Researcher: How does a small helical protein grip a surface where greasy side chains lie among charges and polar groups? It has to cover the hydrocarbon without stranding a charge away from water. The target is ribosome maturation factor RimM from a Crocinitomicaceae bacterium, and the binder is a 63-residue minibinder.

Target sequence: MAFFMQDNLKEIGHFSRLHGYNGKLVISFVNENPSILTKKITIWLNTSGLITPFKIQEIQPLNKNKLILTLLNVNKDKAEELKNKSVFINPKDIDFGKEKFDKNNITGYDLFSQEEENLGKVSAVIKIKNNNLIQLYINDKEVLLPYNEKNVLVLDHSKKQIKLDIPDGLIELYTGE

Starting binder: HDDDEEERKRLRKIMIVIIKVLRTLSQDDDDDEEREEQIEVLSDFLDYVMEQLEERRRRRRRR

Predicted complex (target, then binder):
């Protein structure tokens, strides 16, 4: 019996499926923010009554409750054995892994156009690989704007403000002219 | 009247359609690899449309 299996390990989710053909695994989180997981944190799985540690080689976002993990020394055949297994971490590692996600979270920021007009507050960020989408509501209409390196004019975390270069006429198409 | 204005209107409509499809594809909990490929292709197309709108804006400002 692995010595740390039952004393201090916290279940954070489970591997719900494989991703692709190269042994990547999708973790589905349960009652936890995916941001707690970093490459510095060791994950643990119960395989046949033994708690086995795995090192994370790469993390790719998938959606708000799921990540794609590449585990060190885990090929497709090994990944199949890990499918549907619960994933655990040591809770004392949480502070060590808690760093970068909050710096890029702009929910609640004031959004300005290039003409300095305040368009409202960011209600959510939808993460898409090369083009995140900023969600806001104008006159009760959902407005979705691309947010990327090319169109961010100002990003001020201390004032919680963001300014975007928005194509003329785009917002009016959402709001009905 | 203005051919550039008409094309910009068309590009903005295309942009909205792409954005709405991307939102729908990314809001699902389904972990389908084919869906992720569709998202990548549409994201690249969105980049192209945005670049076309920027190019037309640069041309108008140079006049």
């Amino acid at each position: 019996m692995a010595f740390f299996m039952q004393d201090n390990l916290k279940e954070i989710g489970h591997f719900s499926r494989l991703h692709g053909y190269n042994g990547k695994l999708v973790i589905s989180f349960v009652n936890e923010n995916p941001s707690i997981l970093t490459k510095k944190i060791t994950i643990w799985l119960n395989t046949s009554g033994l708690i086995t540690p795995f090192k994370i080689q790469e993390i790719q976002p998938l959606n708000k409750n799921k990540l794609i993990l590449t585990l060190l020394n885990v090929n497709k055949d090994k990944a199949e054995e890990l499918k549907n297994k619960s994933v655990f971490i040591n809770p004392k590692d949480i502070d060590f892994g808690k760093e970068k996600f909050d710096k890029n979270n702009i929910t609640g920021y004031d959004l300005f156009s290039q003409e300095e007009e305040n368009l409202g507050k960011v209600s959510a960020v939808i993460k898409i690989k090369n083009n995140n989408l900023i969600q806001l509501y104008i006159n009760d209409k959902e407005v979705l704007l691309p947010y990327n390196e090319k169109n961010v004019l100002v990003l001020d975390h201390s004032k919680k403000q963001i300014k975007l270069d928005i194509p003329d006429g785009l917002i009016e198409l959402y709001t009905g002219e | 009247h203005d051919d550039d204005e008409e094309e910009r209107k068309r590009l903005r409509k295309i942009m909205i359609v792409i954005i709405k499809v991307l939102r729908t594809l990314s809001q699902d909990d389904d972990d389908d690899e084919e869906r992720e490929e569709q998202i990548e292709v549409l994201s690249d197309f969105l980049d192209y449309v945005m670049e076309q709108l920027e190019e037309r804006r640069r041309r108008r400002r140079r006049r």

Modeller: None of these binders has been made or assayed, so all structures and binding effects are predictions. The binder's first helix lies along target L133, L144, P146, L170, L173 and Y174, while its second reaches target K129, N131 and D165. Every substitution is in the binder, and each mutant is compared with the baseline, the best design so far.

Researcher: How do I to Y at position 19 and E to K at position 40 alter the interaction?

Modeller: The predicted interaction is diminished. Y19 touches target L133, L144 and P146 as isoleucine does, but brings a hydroxyl to a greasy patch. K40 forfeits the salt bridge to target K129, and binder M15 loses some packing. Either substitution could be responsible.

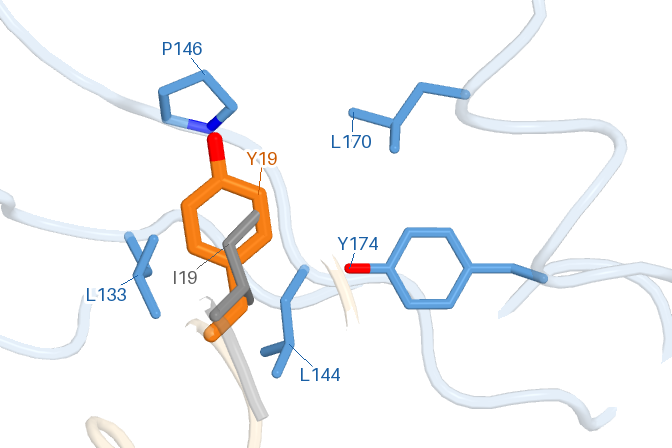
I to Y at position 19 beside target L133, L144 and P146, with the old side chain gray, the new one orange and target residues blue. Only one of the repeated predictions is pictured each time, with dashes for its possible hydrogen bonds; the text follows the consensus of the predictions, so the two can differ.

Researcher: Does R to K at position 12 improve on the baseline?

Modeller: Yes, predicted binding improves, and this mutant becomes the baseline. Lysine keeps the hydrogen bond to the backbone of target D168 and now rests against P167 and L170 instead of D168 and G169. Its slimmer chain probably fits that hydrophobic edge better.

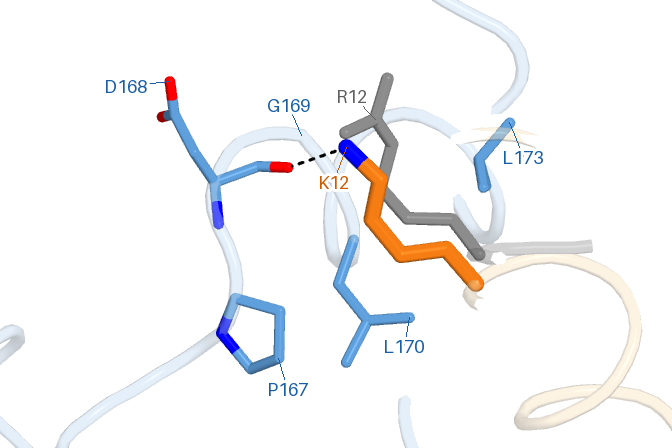
R to K at position 12, with target P167, D168, G169 and L170.

Researcher: Could I to F at position 19, with E to G at position 33, boost binding?

Modeller: No, predicted binding stays level, so the baseline stands. F19 covers the same target L133, L144 and P146, and helix 2's position 33 only grazes the target either way. The patch seems to accept a ring without rewarding it.

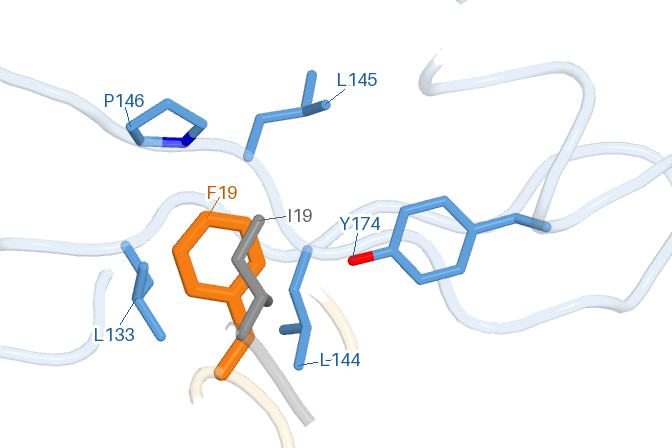
I to F at position 19, with target L133, L144 and P146.

Researcher: Is binding lost with K to E at position 12, I to N at position 16 and D to F at position 30?

Modeller: Yes, predicted binding falls sharply, with no reliable placement of the binder. Glutamate cannot donate lysine's hydrogen bond, and asparagine is a polar replacement for an isoleucine lying against target L170, L173 and Y174. Both are plausible culprits, though the loop substitution cannot be cleared.

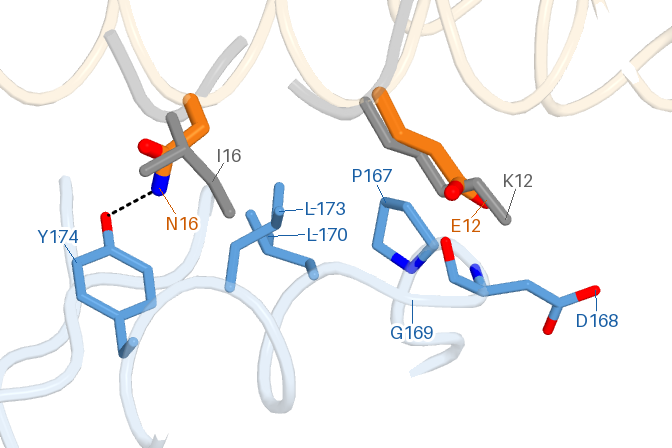
K to E at position 12 and I to N at position 16, with target D168, L170, L173 and Y174.

Researcher: What is expected from K to L at position 20, R to M at position 23 and S to N at position 43?

Modeller: Binding is likely much impaired, and the complex is too uncertain to interpret. Methionine cannot form R23's salt bridge to target E142, and asparagine may disturb S43's hydrogen bonding with target N131. K20 only brushes the target in the baseline.

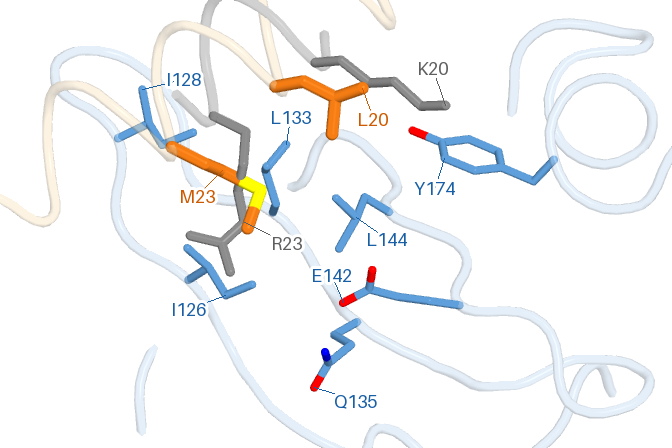
R to M at position 23 and K to L at position 20, with target E142, L144 and Y174.

Researcher: So if I introduce D to Q at position 28 and L to R at position 46, does binding go down?

Modeller: Yes, it drops steeply in the prediction, leaving no trustworthy pose. In the baseline, loop residue D28 has no lasting target contact, while helix 2's L46 lies against target N131. A long, charged side chain replacing that leucine is the likelier problem.

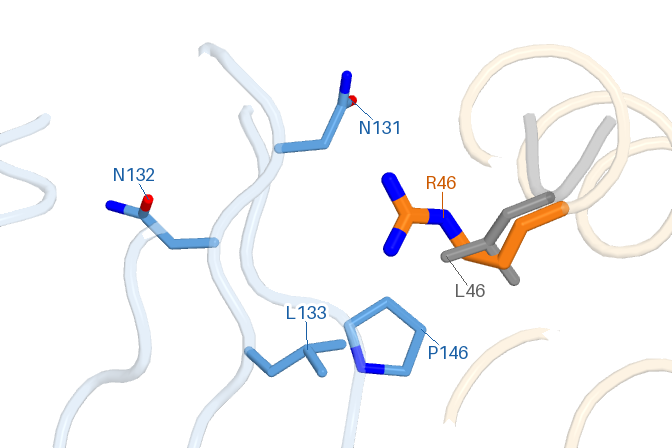
L to R at position 46, with target N131 and P146.

Researcher: What do K to Y at position 20 and R to H at position 23 do to the interaction?

Modeller: The modelled interaction is greatly diminished. Y20 gains packing against target L144 and Y174. H23 still touches target I126 and L144, but the bridge to E142 is gone, and histidine, shorter and mostly neutral, is a poor stand-in for arginine.

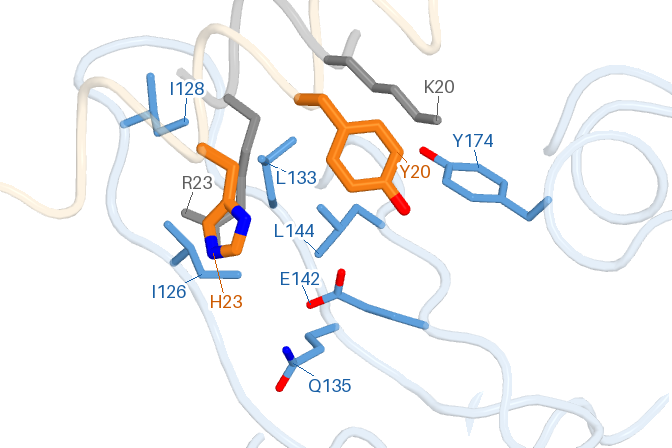
R to H at position 23 and K to Y at position 20, with target I126, E142, L144 and Y174.

Researcher: Is binding better with E to D at position 40, L to I at position 53 and E to D at position 54?

Modeller: No, predicted binding is on a par with the baseline. These helix 2 substitutions conserve their chemistry: D40 still pairs with target K129, and I53 still meets P167. D54 withdraws from the like charge of target D165, with no net benefit.

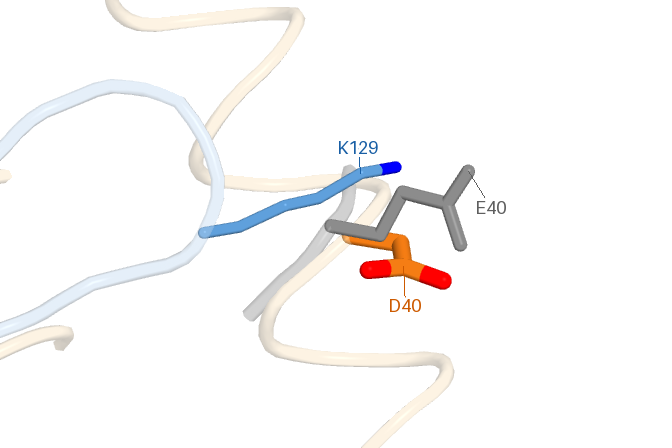
E to D at position 40, with target K129.

Researcher: Could R to H at position 23, S to A at position 43 and M to F at position 50 strengthen binding?

Modeller: No, they likely reduce it greatly. H23 again lacks the bridge to target E142, and A43 loses the hydrogen bonds to N131. F50 trades target P146 for N151 and P167, while binder K12 and M15 lose packing. The blame cannot be divided.

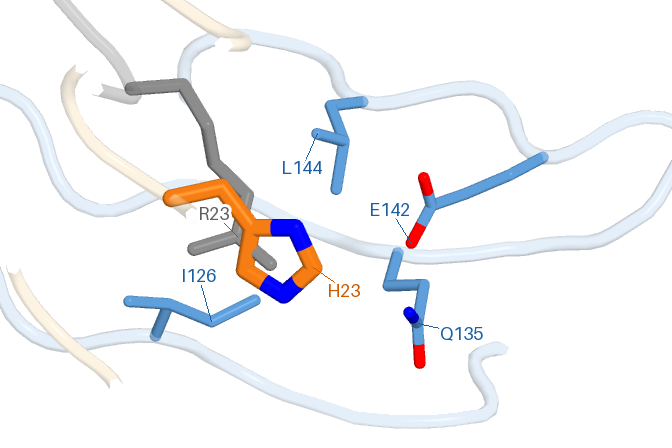
R to H at position 23, with target I126, E142 and L144.

Researcher: Does L to S at position 46 cost binding?

Modeller: Yes, predicted binding declines severely, and no dependable pose remains. Leucine's contact with target N131 seems too modest to explain that. It may also brace the binder's helices, a job suited to neither serine nor arginine.

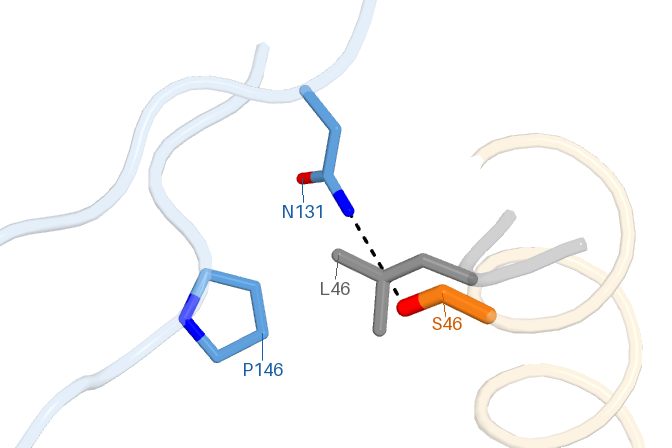
L to S at position 46, with target N131 and P146.

Researcher: What is the expected outcome of L to F at position 22 and D to N at position 29?

Modeller: Binding is likely far below the baseline. F22, in helix 1, still meets target I128, while N29, in the loop, loses a backbone hydrogen bond to target K66. These contacts alone do not explain so large a fall.

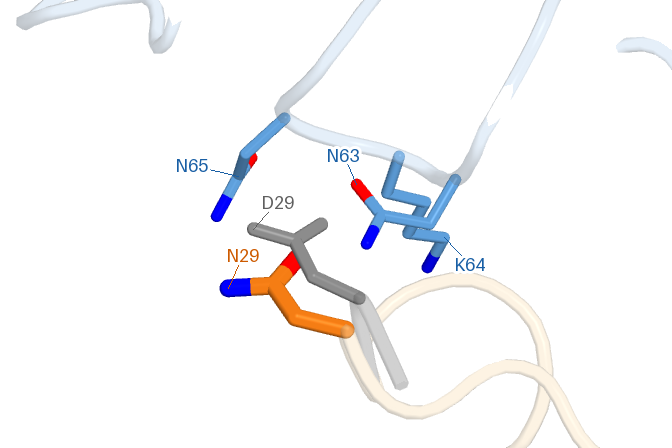
D to N at position 29, with target N63, K64 and N65.

Researcher: If I introduce K to H at position 12, does binding go down?

Modeller: Yes, the predicted drop is large, and the binder has no convincing placement. Histidine probably lacks the reach and steady positive charge with which lysine and arginine engage the backbone of target D168.

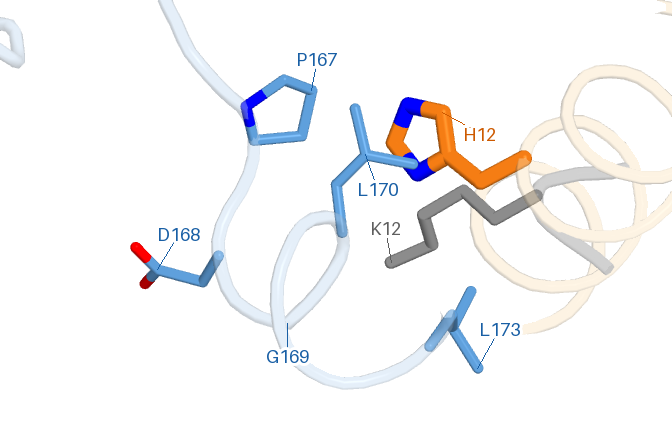
K to H at position 12, with target P167, D168 and L170.

Researcher: How does D to N at position 47 affect the interaction?

Modeller: The computed interaction is essentially unaltered. Both side chains hydrogen-bond to target N131 from helix 2, so the charge appears dispensable.

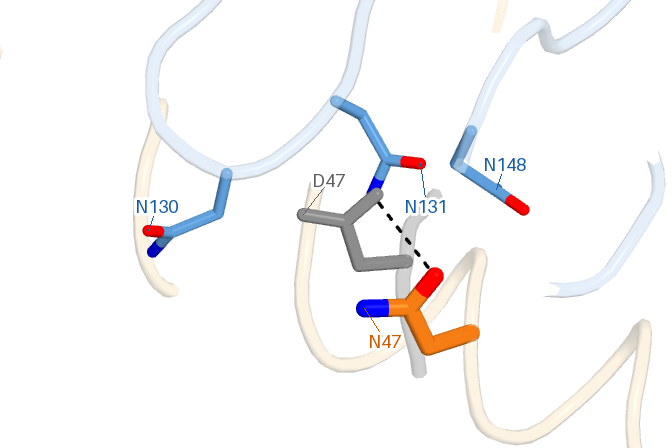
D to N at position 47, with target N130, N131 and N148.

Researcher: Does D to N at position 29 alone improve on the baseline?

Modeller: No, predicted binding is about the same, although the bond to target K66 disappears. That points to phenylalanine at position 22 in the earlier pair, perhaps because it is too bulky there.

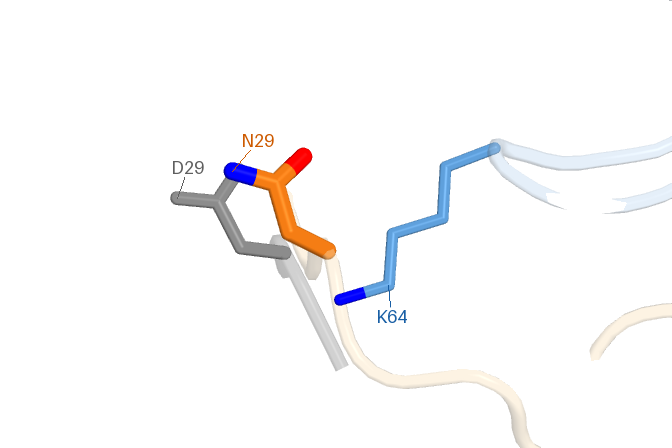
D to N at position 29 near target K64, with the old binder laid onto the new pose.

Researcher: Could K to L at position 9 and E to P at position 33 boost binding?

Modeller: Yes, they likely do, and both enter the baseline. K9 has no steady partner, whereas L9 settles against target L173, extending helix 1's hydrophobic face. P33 makes no lasting contact but might stiffen the start of helix 2, so the credit is unresolved. The gain comes despite binder L46 and D47 releasing target N131.

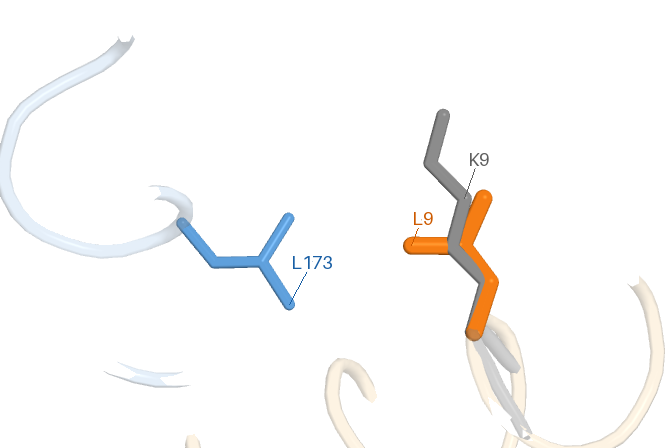
K to L at position 9 beside target L173, with the old binder laid onto the new pose.

Researcher: Is binding lost with I to Y at position 16 and I to K at position 19?

Modeller: Yes, predicted binding declines steeply, without a credible pose. Lysine would bury a charge among target L133, L144 and P146, and tyrosine may crowd L170, L173 and Y174.

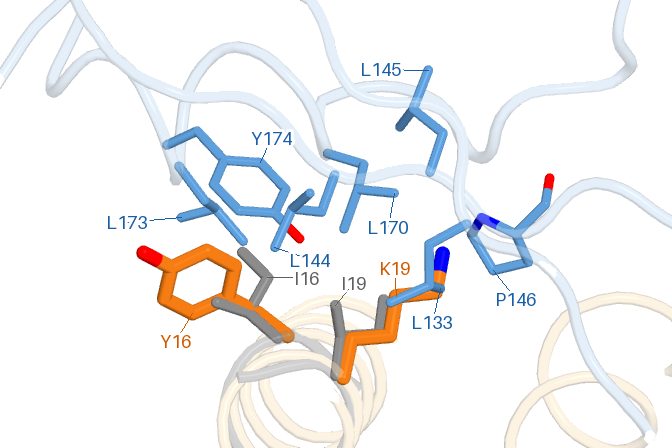
I to Y at position 16 and I to K at position 19, laid onto the earlier pose, with target L133, L144, L170 and Y174.

Researcher: What should I expect from E to S at position 36?

Modeller: Binding is likely comparable to the baseline. Helix 2's E36 only skims target K129, and serine has no steady contact, so little seems at stake.

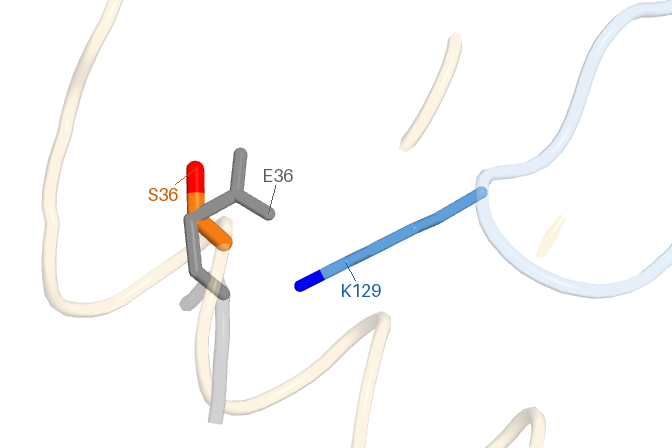
E to S at position 36, with target K129.

Researcher: So with K to N at position 12, I to W at position 16 and K to Y at position 20, does binding go down?

Modeller: Yes, it is predicted to drop a long way. N12 keeps the bond to target D168 but loses P167 and L170. W16 also loses target L170, binder L9 leaves L173, and Y20 packs against Y174. Helix 2 regains contacts with target N131, which apparently cannot offset the poorer hydrophobic cover.

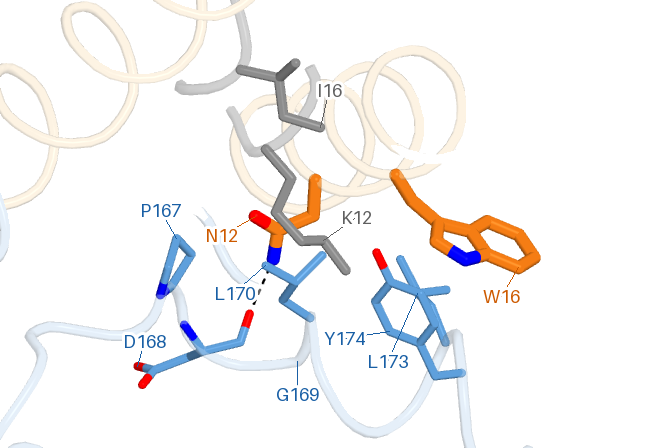
K to N at position 12 and I to W at position 16, with target P167, D168, L170, L173 and Y174.

Researcher: How do I to L at position 19, R to K at position 23 and E to W at position 54 alter the interaction?

Modeller: The predicted interaction is enhanced, and all three are kept. L19 adds target L145 to its contacts, and K23 preserves the bridge to E142. W54 replaces a likely repulsion from target D165 with a hydrogen bond and lies against K150 and N151. No substitution is isolated, so the gain belongs to the set.

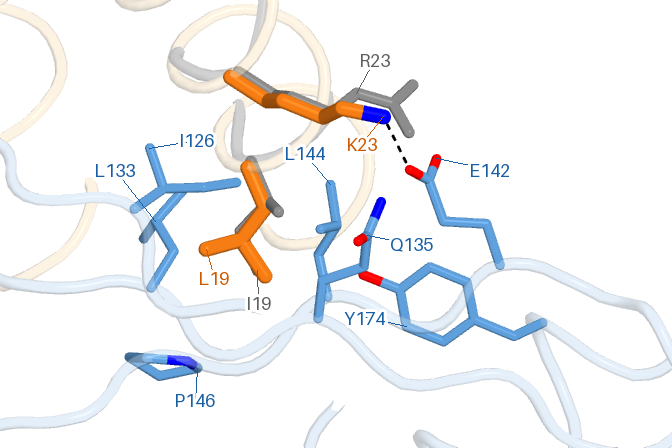
R to K at position 23 and I to L at position 19, with target L133, E142, L144 and P146 and the old binder laid onto the new pose.

Researcher: Which design is best overall?

Modeller: That mutant, carrying L9, K12, L19, K23, P33 and W54. It has a confidently modelled interface and is predicted to bind far better than the start.

Final binder: HDDDEEERLRLKKIMIVILKVLKTLSQDDDDDPEREEQIEVLSDFLDYVMEQLWERRRRRRRR

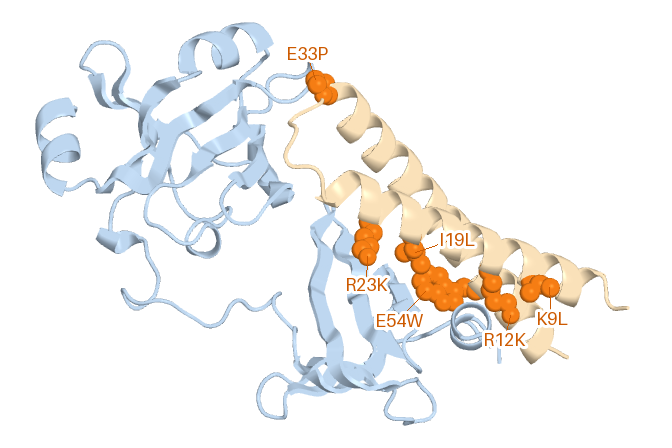
The final complex, with the target pale blue, the binder pale orange and side chains that differ from the start as orange spheres.

Researcher: What does this target want from a binder?

Modeller: The predictions favor a hydrophobic stripe on helix 1, built from binder L9, M15, I16, L19 and L22, covering the target's leucines, prolines and I128. Long, positive side chains flank it, with K12 reaching the backbone of target D168 and K23 pairing with E142. On helix 2, they favor keeping L46, with S43 bonding to target N131, M50 and L53 against the prolines, and W54 and R57 meeting D165. Binder positions 29, 36 and 47 tolerate the polar swaps tried.

They disfavor histidine at position 12 and serine at 46. Less certainly, since these come in combinations, they argue against losing the charge at 23, polar or bulky residues at 16, a charge at 19 and a ring at 22.